Editing a nanobody against the Holliday junction helicase RuvB

The surface this nanobody covers on bacterial RuvB, a subunit of the Holliday junction branch migration complex, is a patch of helices and loops with hydrophobic side chains in the middle and charged ones around the rim. The structures and binding outcomes here all come from computation, and none has been measured.

Target sequence: MTAPLRDRFGMTYHLNFYELDDVEQIVNRSARILNIDIDDETAIEIAKRSRRTPRIANRLLKRVRDYCQVRGDGKINNDHCFNAFEMLEVDETGLDSIDRKILEIIIDKFNGGPVGLNTIAAATGEDISTIEDVYEPYLIQLGFLDRTPRAGEISLKLKVHKVENPLSSRTK

Starting nanobody: QVQLQESGGGLVQAGGSLRLSCAASGSIHSEMRMGWYRQAPGKQREFVAISFGGLTFFAGSVKGRFTISRDNAKNTVYLQMNSLEPEDTAVYYCNVYFQQQEYWGQGTQVTVSA

In silico complex, binder last:
């Protein structure tokens, strides 16, 4: 886990992302602390869906546990784990229904942007802090979105970068 | 390094269908964001469709008419284009985003006659 971006100060979102192996270890440690019985295969699947983020991993672990307790046997196995992911609408890459809604709003209602994060928060019904801390950083990491030079404004990647990329225009 | 080669373009009558293919060198990975863009003469390149992690997104102008799929065994992504209109005339480009690197194909021409 020696990604160049992880090793240097710079962008806050780069400092917040962990390697998959590290997230898996965090899931296993959290399960032990919380007295949650999971196997290694289940820990890996949780880690894959945790957006490379320890806080998300711990939250997802607890939600999977709660789902499995409601099912009546209390054991976290792969079948129950995948059923929990389906109910929570989290896909194999960690994207959820809010990620999908954000992208659809930008594409359909704002022609790929630019659009303010306050507008996205209002349209999705999410707190602006959740958009800023959880959704935006991961969608940027995955290459869906870029920040514009205006604070709190984003656009679909490749919509704005050909001729009118504000950063490119300003560096002339 | 990923090299992309599009095929399947051509001339089609309005209302017709075409299937574009994009073959990738190297193995397709589940973390690859793969998609199609198009550029009509004198216009900016625009988004058409993206596939990532089982999710698909389409530009509003093609929703319901186009579908995107992958065949990982053939390292190929497909764009099925139905109910084509003259406005769909463009060069279609395959695009891959992976590990913060972006890759483009050379493009394939699609022409839709009235």
């Amino acid at each position: 886990m020696t990604a160049p971006l992880r090793d240097r100060f710079g962008m806050t979102y780069h400092l917040n992302f962990y390697e998959l192996d590290d997230v898996e270890q965090i899931v296993n440690r959290s399960a032990r602390i919380l007295n949650i019985d999971i196997d290694d295969e289940t820990a890996i699947e949780i880690a894959k869906r945790s957006r490379r983020t320890p806080r998300i991993a711990n939250r997802l672990l607890k939600r999977v546990r709660d789902y499995c307790q409601v099912r009546g046997d209390g054991k976290i196995n792969n079948d129950h784990c995948f059923n929990a992911f389906e109910m929570l609408e989290v896909d194999e890459t960690g994207l959820d229904s809010i990620d999908r809604k954000i992208l659809e709003i930008i594409i359909d209602k704002f022609n790929g942007g630019p659009v303010g994060l306050n507008t996205i928060a209002a349209a999705t019904g999410e707190d602006i802090s959740t958009i800023e801390d959880v959704y935006e950083p991961y969608l940027i990491q995955l290459g869906f979105l870029d920040r514009t030079p205006r604070a709190g404004e984003i656009s679909l990647k490749l919509k704005v970068h050909k001729v009118e990329n504000p950063l490119s225009s300003r560096t002339k | 390094q990923v090299q992309l080669q599009e095929s399947g373009g051509g001339l089609v009558q309005a209302g017709g269908s075409l299937r574009l293919s994009c073959a990738a060198s190297g193995s397709i990975h589940s973390e690859m964001r793969m998609g199609w863009y198009r550029q009509a003469p004198g216009k900016q390149r625009e988004f058409v469709a993206i596939s990532f992690g089982g999710l698909t997104f389409f530009a509003g102008s093609v929703k319901g008419r186009f579908t995107i799929s992958r065949d990982n065994a053939k390292n190929t992504v497909y764009l099925q284009m139905n109910s084509l209109e003259p406005e769909d005339t463009a060069v279609y480009y395959c695009n891959v985003y992976f590990q913060q690197q972006e890759y483009w194909g050379q493009g394939t021409q699609v022409t839709v006659s009235a």

Numbering runs sequentially along each chain, with no antibody scheme. At the start, the binder's CDR2 lies across target L95, L103, I107 and F144, CDR1 and CDR3 flank target G143, and the framework adds contacts at the edge. Every edit is to the binder and is compared with the template, meaning the best design so far.

Round 1 is F58L, in CDR2, where the phenylalanine only grazes target I107 and D108. Upon this edit, the complex is predicted to form about as readily, so the template stays. Leucine still brushes I107, and the ring probably had little to contribute.

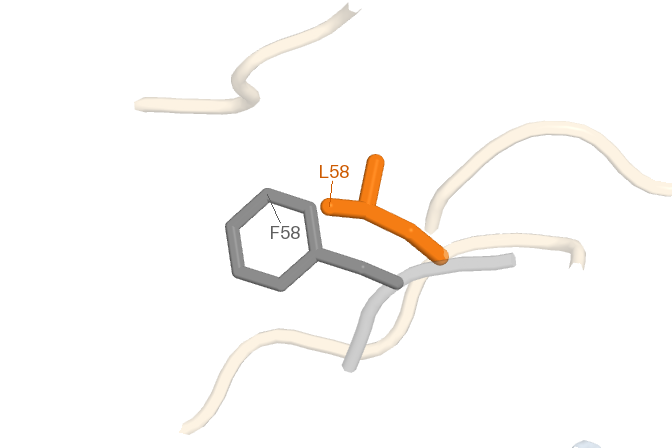
F58L, with no target residue near enough to draw; close-ups show the old side chain in gray, the new one in orange and target residues in blue. Only one of the repeated predictions is pictured each time, with dashes for its possible hydrogen bonds; the discussion ignores those that don't recur across predictions.

Round 2 tries F58R on the same lightly touching phenylalanine. With arginine present, the binder's grip is expected to hold, and the template is unchanged. Although target D108 offers an opposite charge, the arginine only skims it and I107, forming no salt bridge.

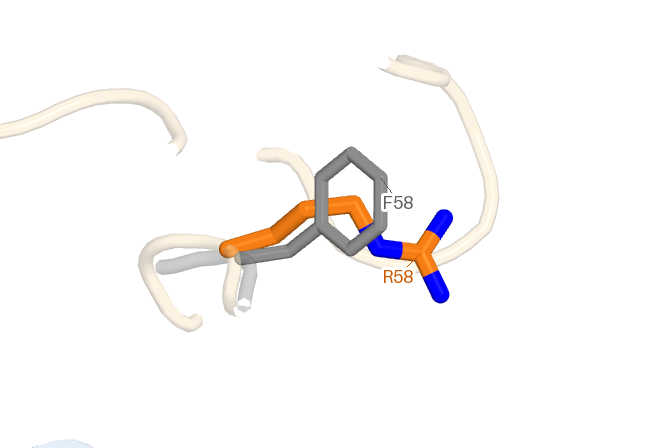
F58R, with no target residue close enough to show.

Round 3 is F52H/N95F. Binder F52, in CDR2, rests against target T93, L95, L142 and F144, while binder N95, in CDR3, has no stable contact. The predicted call is sharply reduced binding, and the pair is dropped. No reliable pose emerges, so there are no new contacts to read. A polar histidine may suit that greasy patch poorly, or the bulky F95 may disturb the nanobody itself, but the two effects cannot be separated.

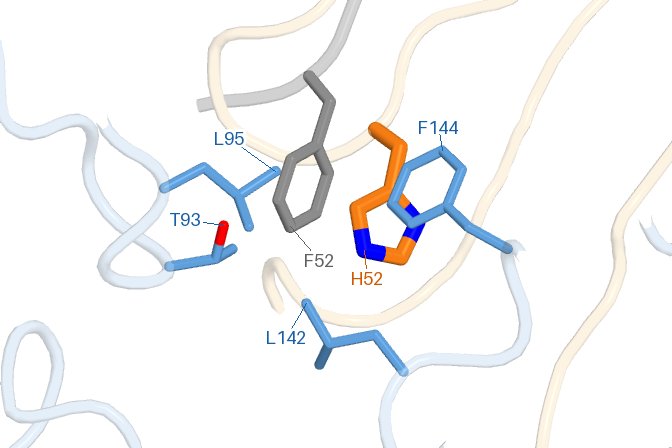
F52H beside target T93, L95, L142 and F144.

Round 4 is G54R/Y97F. G54, in CDR2, hardly reaches target E92, and Y97, in CDR3, lies on target L142, G143 and K157. For this pair, predicted binding is higher, and it becomes the template. The pose shifts, with R54 forming a salt bridge to target E86 and leaning on D91, while F97 keeps L142 and G143. A long, positive side chain plausibly suits that acidic rim, though this round alone cannot divide the credit.

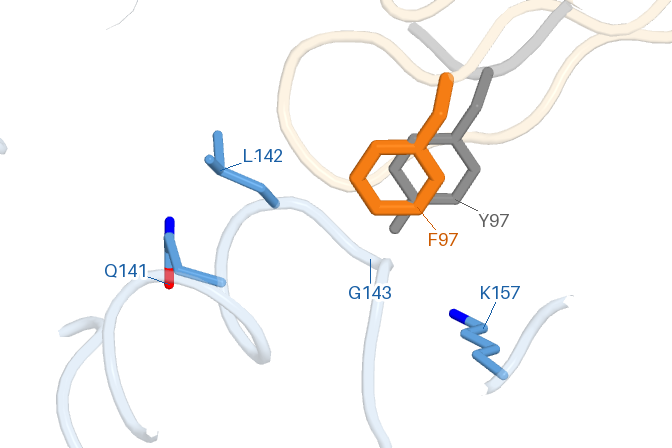
Y97F with target Q141, L142, G143 and K157.

Round 5 is R54Y, replacing the arginine that pairs with target E86 and rests on D91. It seems to diminish predicted affinity, so R54 stays. Tyrosine still lies against D91 and makes a backbone hydrogen bond to it, but the salt bridge is gone. That suggests charge matters here beyond simply filling space.

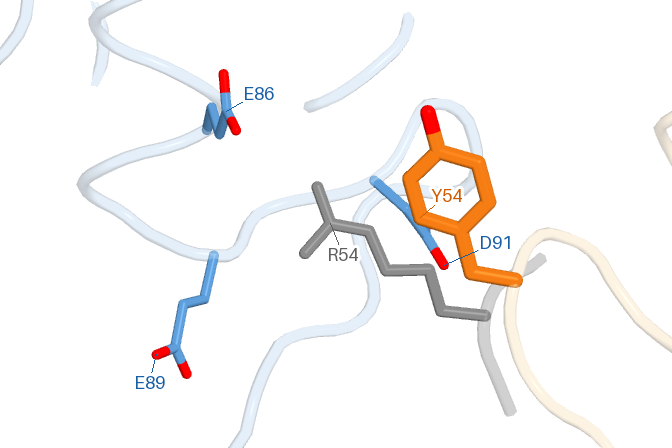
R54Y near target E86, E89 and D91.

Round 6 is F97Y, restoring the hydroxyl to the ring that sits on target L142 and G143. Upon this reversal, the modelled complex forms as readily, and the template keeps F97. Tyrosine retains both contacts and hydrogen bonds to the backbone of target Q141, while the salt bridge from binder K63 to target D108 disappears. Since undoing Y97F costs so little, G54R probably supplied the gain in round 4.

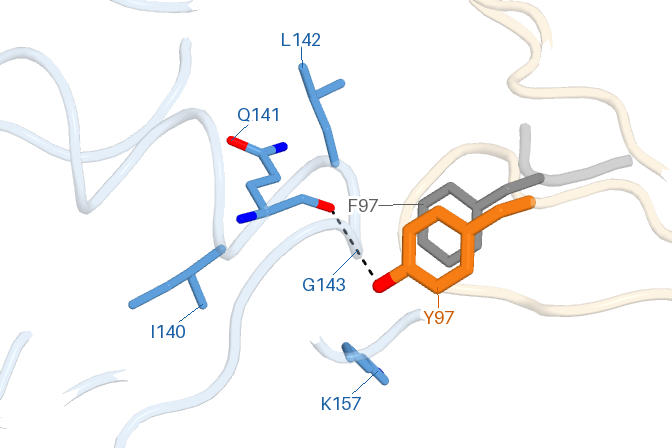
F97Y with target I140, Q141, L142, G143 and K157.

Round 7 is F58W, where the phenylalanine now just brushes target I107. With tryptophan in place, the predicted hold is much the same, and the edit is left behind. The larger ring finds no lasting contact, and K63 again loses target D108. Position 58 appears to lie too far out for extra bulk to help.

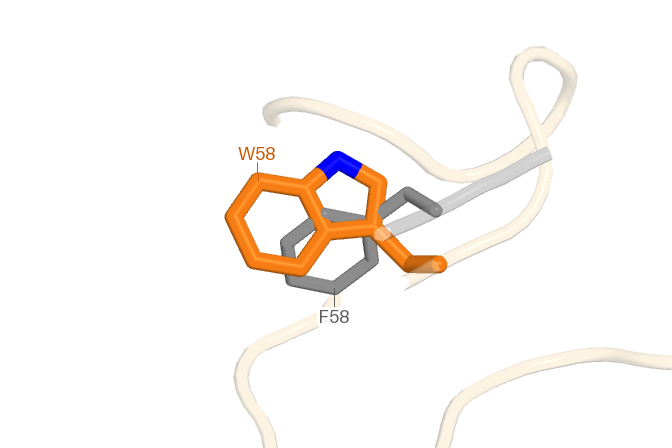
F58W, with no target residue within drawing range.

Round 8 is L55F, at a CDR2 leucine that contacts target R100 and F144. The computed call is no real effect on binding, so L55 remains. In a shifted pose, the ring lies against target E89, L95, D96 and R100, and binder F57 also reaches R100, but binder E31 loses its salt bridge to target R52. The gains and losses may roughly cancel.

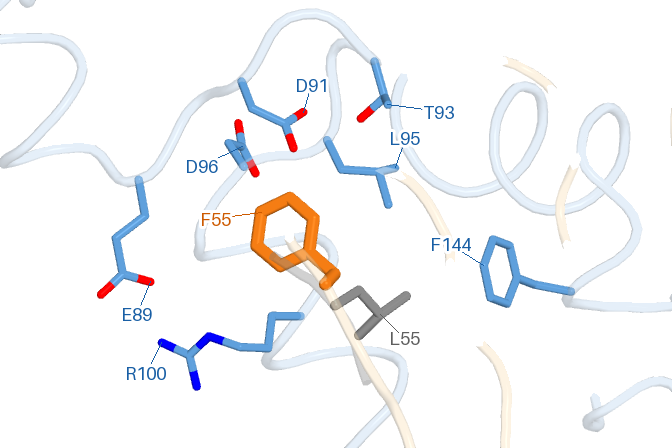
L55F among target residues including E89, L95, D96, R100 and F144.

Round 9 is S30A/F97Y. S30, in CDR1, grazes target E92 and T93, and F97 covers target L142 and G143. For this pair, predicted binding is steady, and neither edit is kept. Alanine just touches T93, tyrosine covers the same two residues as phenylalanine, and binder Q100 gains a hydrogen bond to target Q141. Neither hydroxyl looks important.

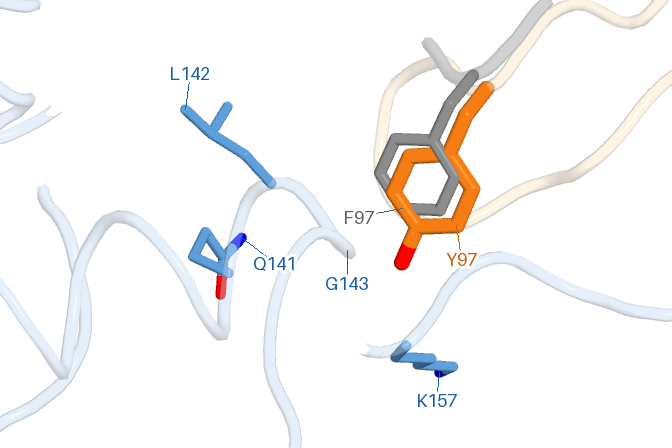
F97Y against target Q141, L142, G143 and K157.

Round 10 is F98V/E102D, both in CDR3. F98 has no consistent contact, and E102 scarcely meets target H161. The pair seems to leave modelled affinity intact, and the template stands. V98 makes no stable contact either, while D102 forms a salt bridge with target K157. However, the pose moves, separating binder R54 from target E86 and binder L55 from target F144. One ion pair may simply have been traded for another.

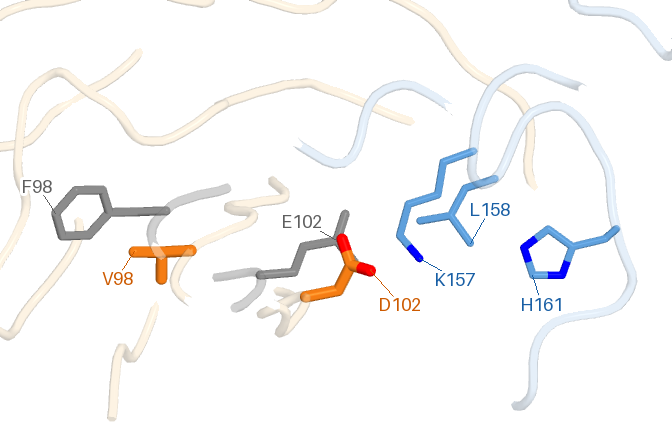
E102D and F98V, with target K157, L158 and H161.

Round 11 is F57Y, at a CDR2 ring lying on the target helix at L103 and I107. Upon this edit, the complex is expected to form about as readily, so it is not adopted. Tyrosine keeps those contacts, adds target E104 and hydrogen bonds to the backbone of target R100, while the K63 salt bridge drops out. A hydrogen bond often earns little when it replaces one to water, which may be the case here.

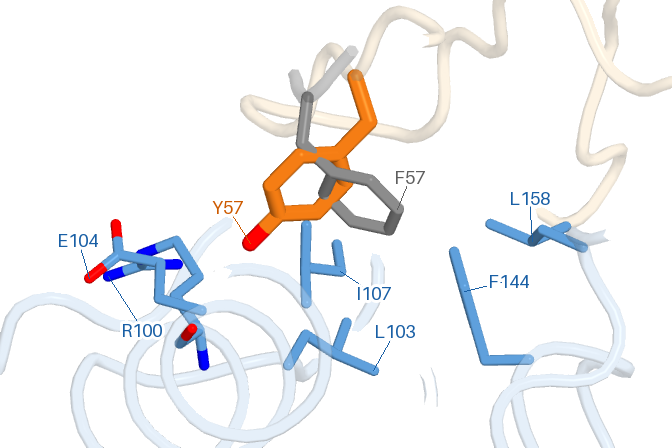
F57Y with target R100, L103, E104, I107, F144 and L158.

Round 12 is F97M, removing the ring from target L142 and G143. With methionine there, the binder's hold is predicted to loosen, and F97 is retained. The new side chain only skims target L142, G143 and K157. The likely cost is snug packing, which this flexible chain fails to replace.

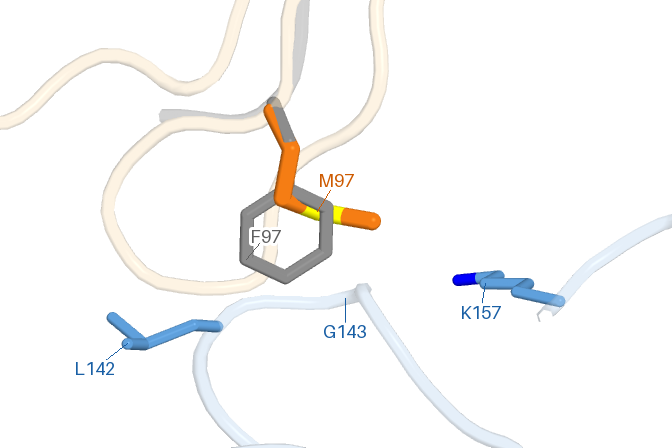
F97M near target L142, G143 and K157, with the old binder laid onto the new pose.

Round 13 is F52M, at the ring nestled against target T93, L95, L142 and F144. The predicted call is enhanced binding, and this becomes the template. Methionine keeps T93, L142 and F144, while binder R33 settles against target G143 and binder F97 reaches target K157. A hydrophobic chain that can bend may fit this hollow better than a rigid ring, letting its neighbours move closer.

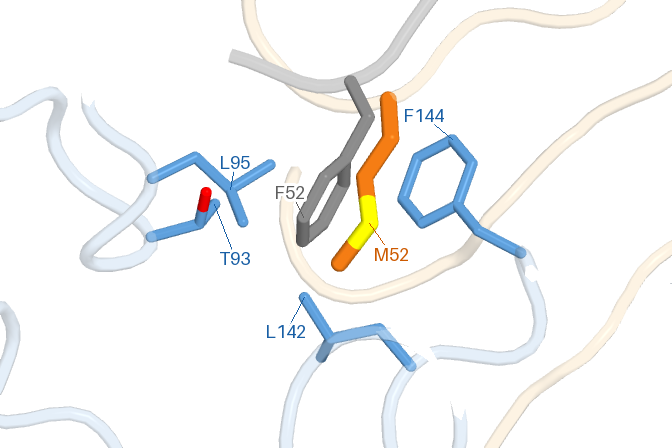
F52M with target T93, L95, L142 and F144.

Round 14 is F57L. In the current template, the ring contacts target R100, L103, E104 and I107. For leucine, computed binding is higher, and the edit is carried forward. L57 sits on target L103, I107 and F144. Binder M52 now reaches target L95 and R54 adds a backbone hydrogen bond to target D91, though the R33 and F97 contacts gained in round 13 recede. The smaller side chain seems to match the hydrophobic part of the site better than either aromatic does.

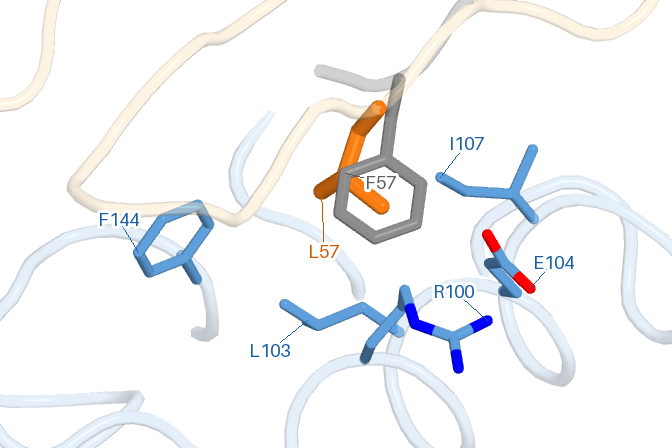
F57L with target R100, L103, E104, I107 and F144.

Round 15 is M34I, at a CDR1 residue with no stable target contact. It seems to leave predicted affinity where it was, and M34 stays. Isoleucine makes no lasting contact either, and only a few contacts elsewhere reshuffle. This position usually faces a nanobody's core, which would explain the indifference.

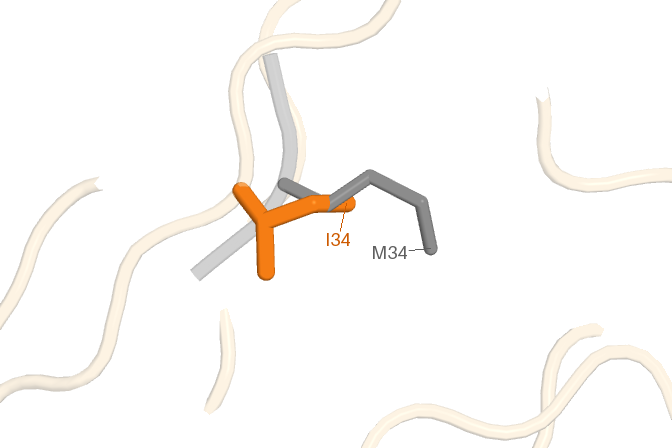
M34I, with no target residue nearby to draw.

Round 16 is F97I, again taking the ring off target L142 and G143. Upon this edit, the modelled complex forms as readily, and the template is unchanged. Isoleucine packs against target K157 and L158 instead, and binder R33 hydrogen bonds to the K157 backbone, while M52 and L57 each lose a contact. So a ring appears dispensable if its replacement finds firm packing, as methionine did not on the earlier template.

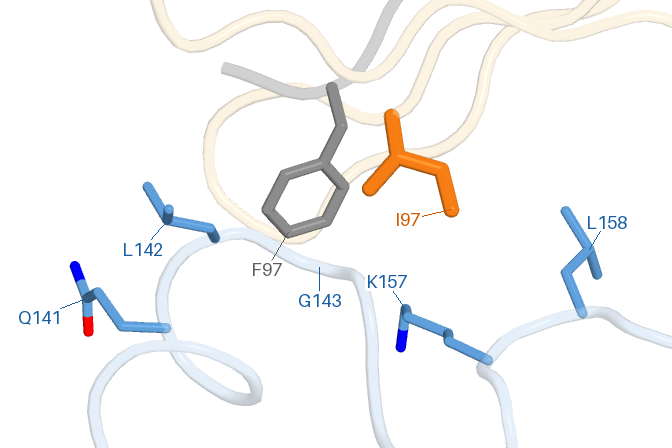
F97I with target Q141, L142, G143, K157 and L158.

Round 17 is E31F/F58Y. E31, in CDR1, forms a salt bridge with target R52, and F58 grazes target I107. With both edits present, the grip is expected to hold, and neither is kept. F31 gives up the salt bridge and rests on target T93, while Y58 remains at the fringe of I107. Either the new packing compensates or that ion pair was worth little.

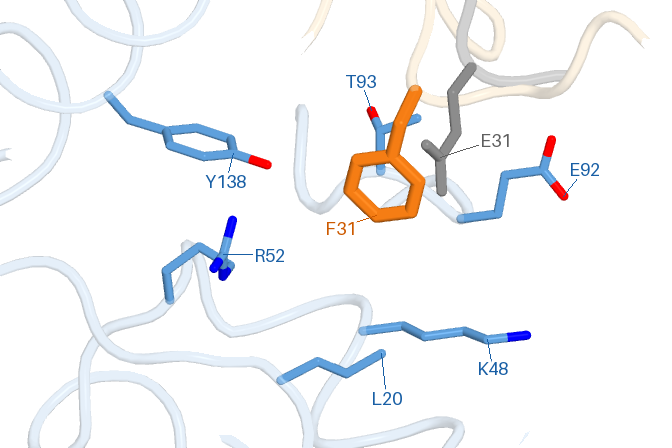
E31F among target residues including R52, E92 and T93.

The best design overall is the template from round 14, carrying F52M/G54R/F57L/Y97F. It has a confidently modelled interface and is predicted to bind far better than the starting nanobody.

Final sequence: QVQLQESGGGLVQAGGSLRLSCAASGSIHSEMRMGWYRQAPGKQREFVAISMGRLTLFAGSVKGRFTISRDNAKNTVYLQMNSLEPEDTAVYYCNVFFQQQEYWGQGTQVTVSA

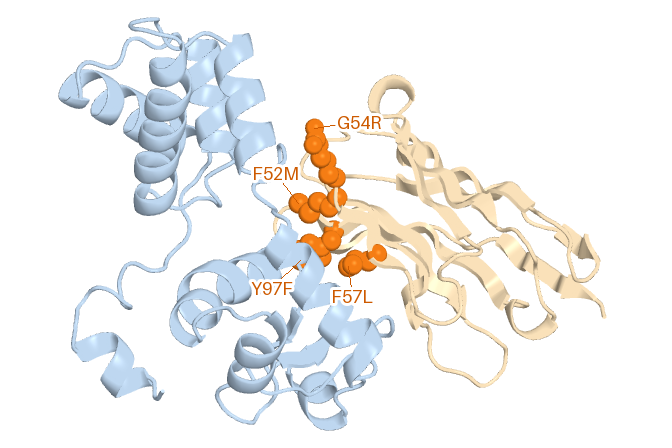
The whole final complex, with the target in pale blue, the binder in pale orange and side chains that differ from the start as orange spheres.

What the predictions favor against this target is a CDR2 with hydrophobic side chains of moderate size and one well-placed positive charge. Methionine at binder 52 suits the hollow of target T93, L95, L142 and F144, leucine at 57 suits target L103, I107 and F144, and arginine at 54 reaches the acidic rim at target E86 and D91. Binder 55 accepts leucine or phenylalanine, and 97 needs a side chain that packs firmly, whether phenylalanine, tyrosine or isoleucine. Binder R33, F47 and I50 also sit in the interface, but are untested.

The predictions argue against tyrosine at 54, methionine at 97 and especially the F52H/N95F combination. They show little return from editing the fringe at 58, adding hydroxyls at 57 or 97, or guarding the outer salt bridges of binder E31 and K63, which come and go without a clear change in modelled binding.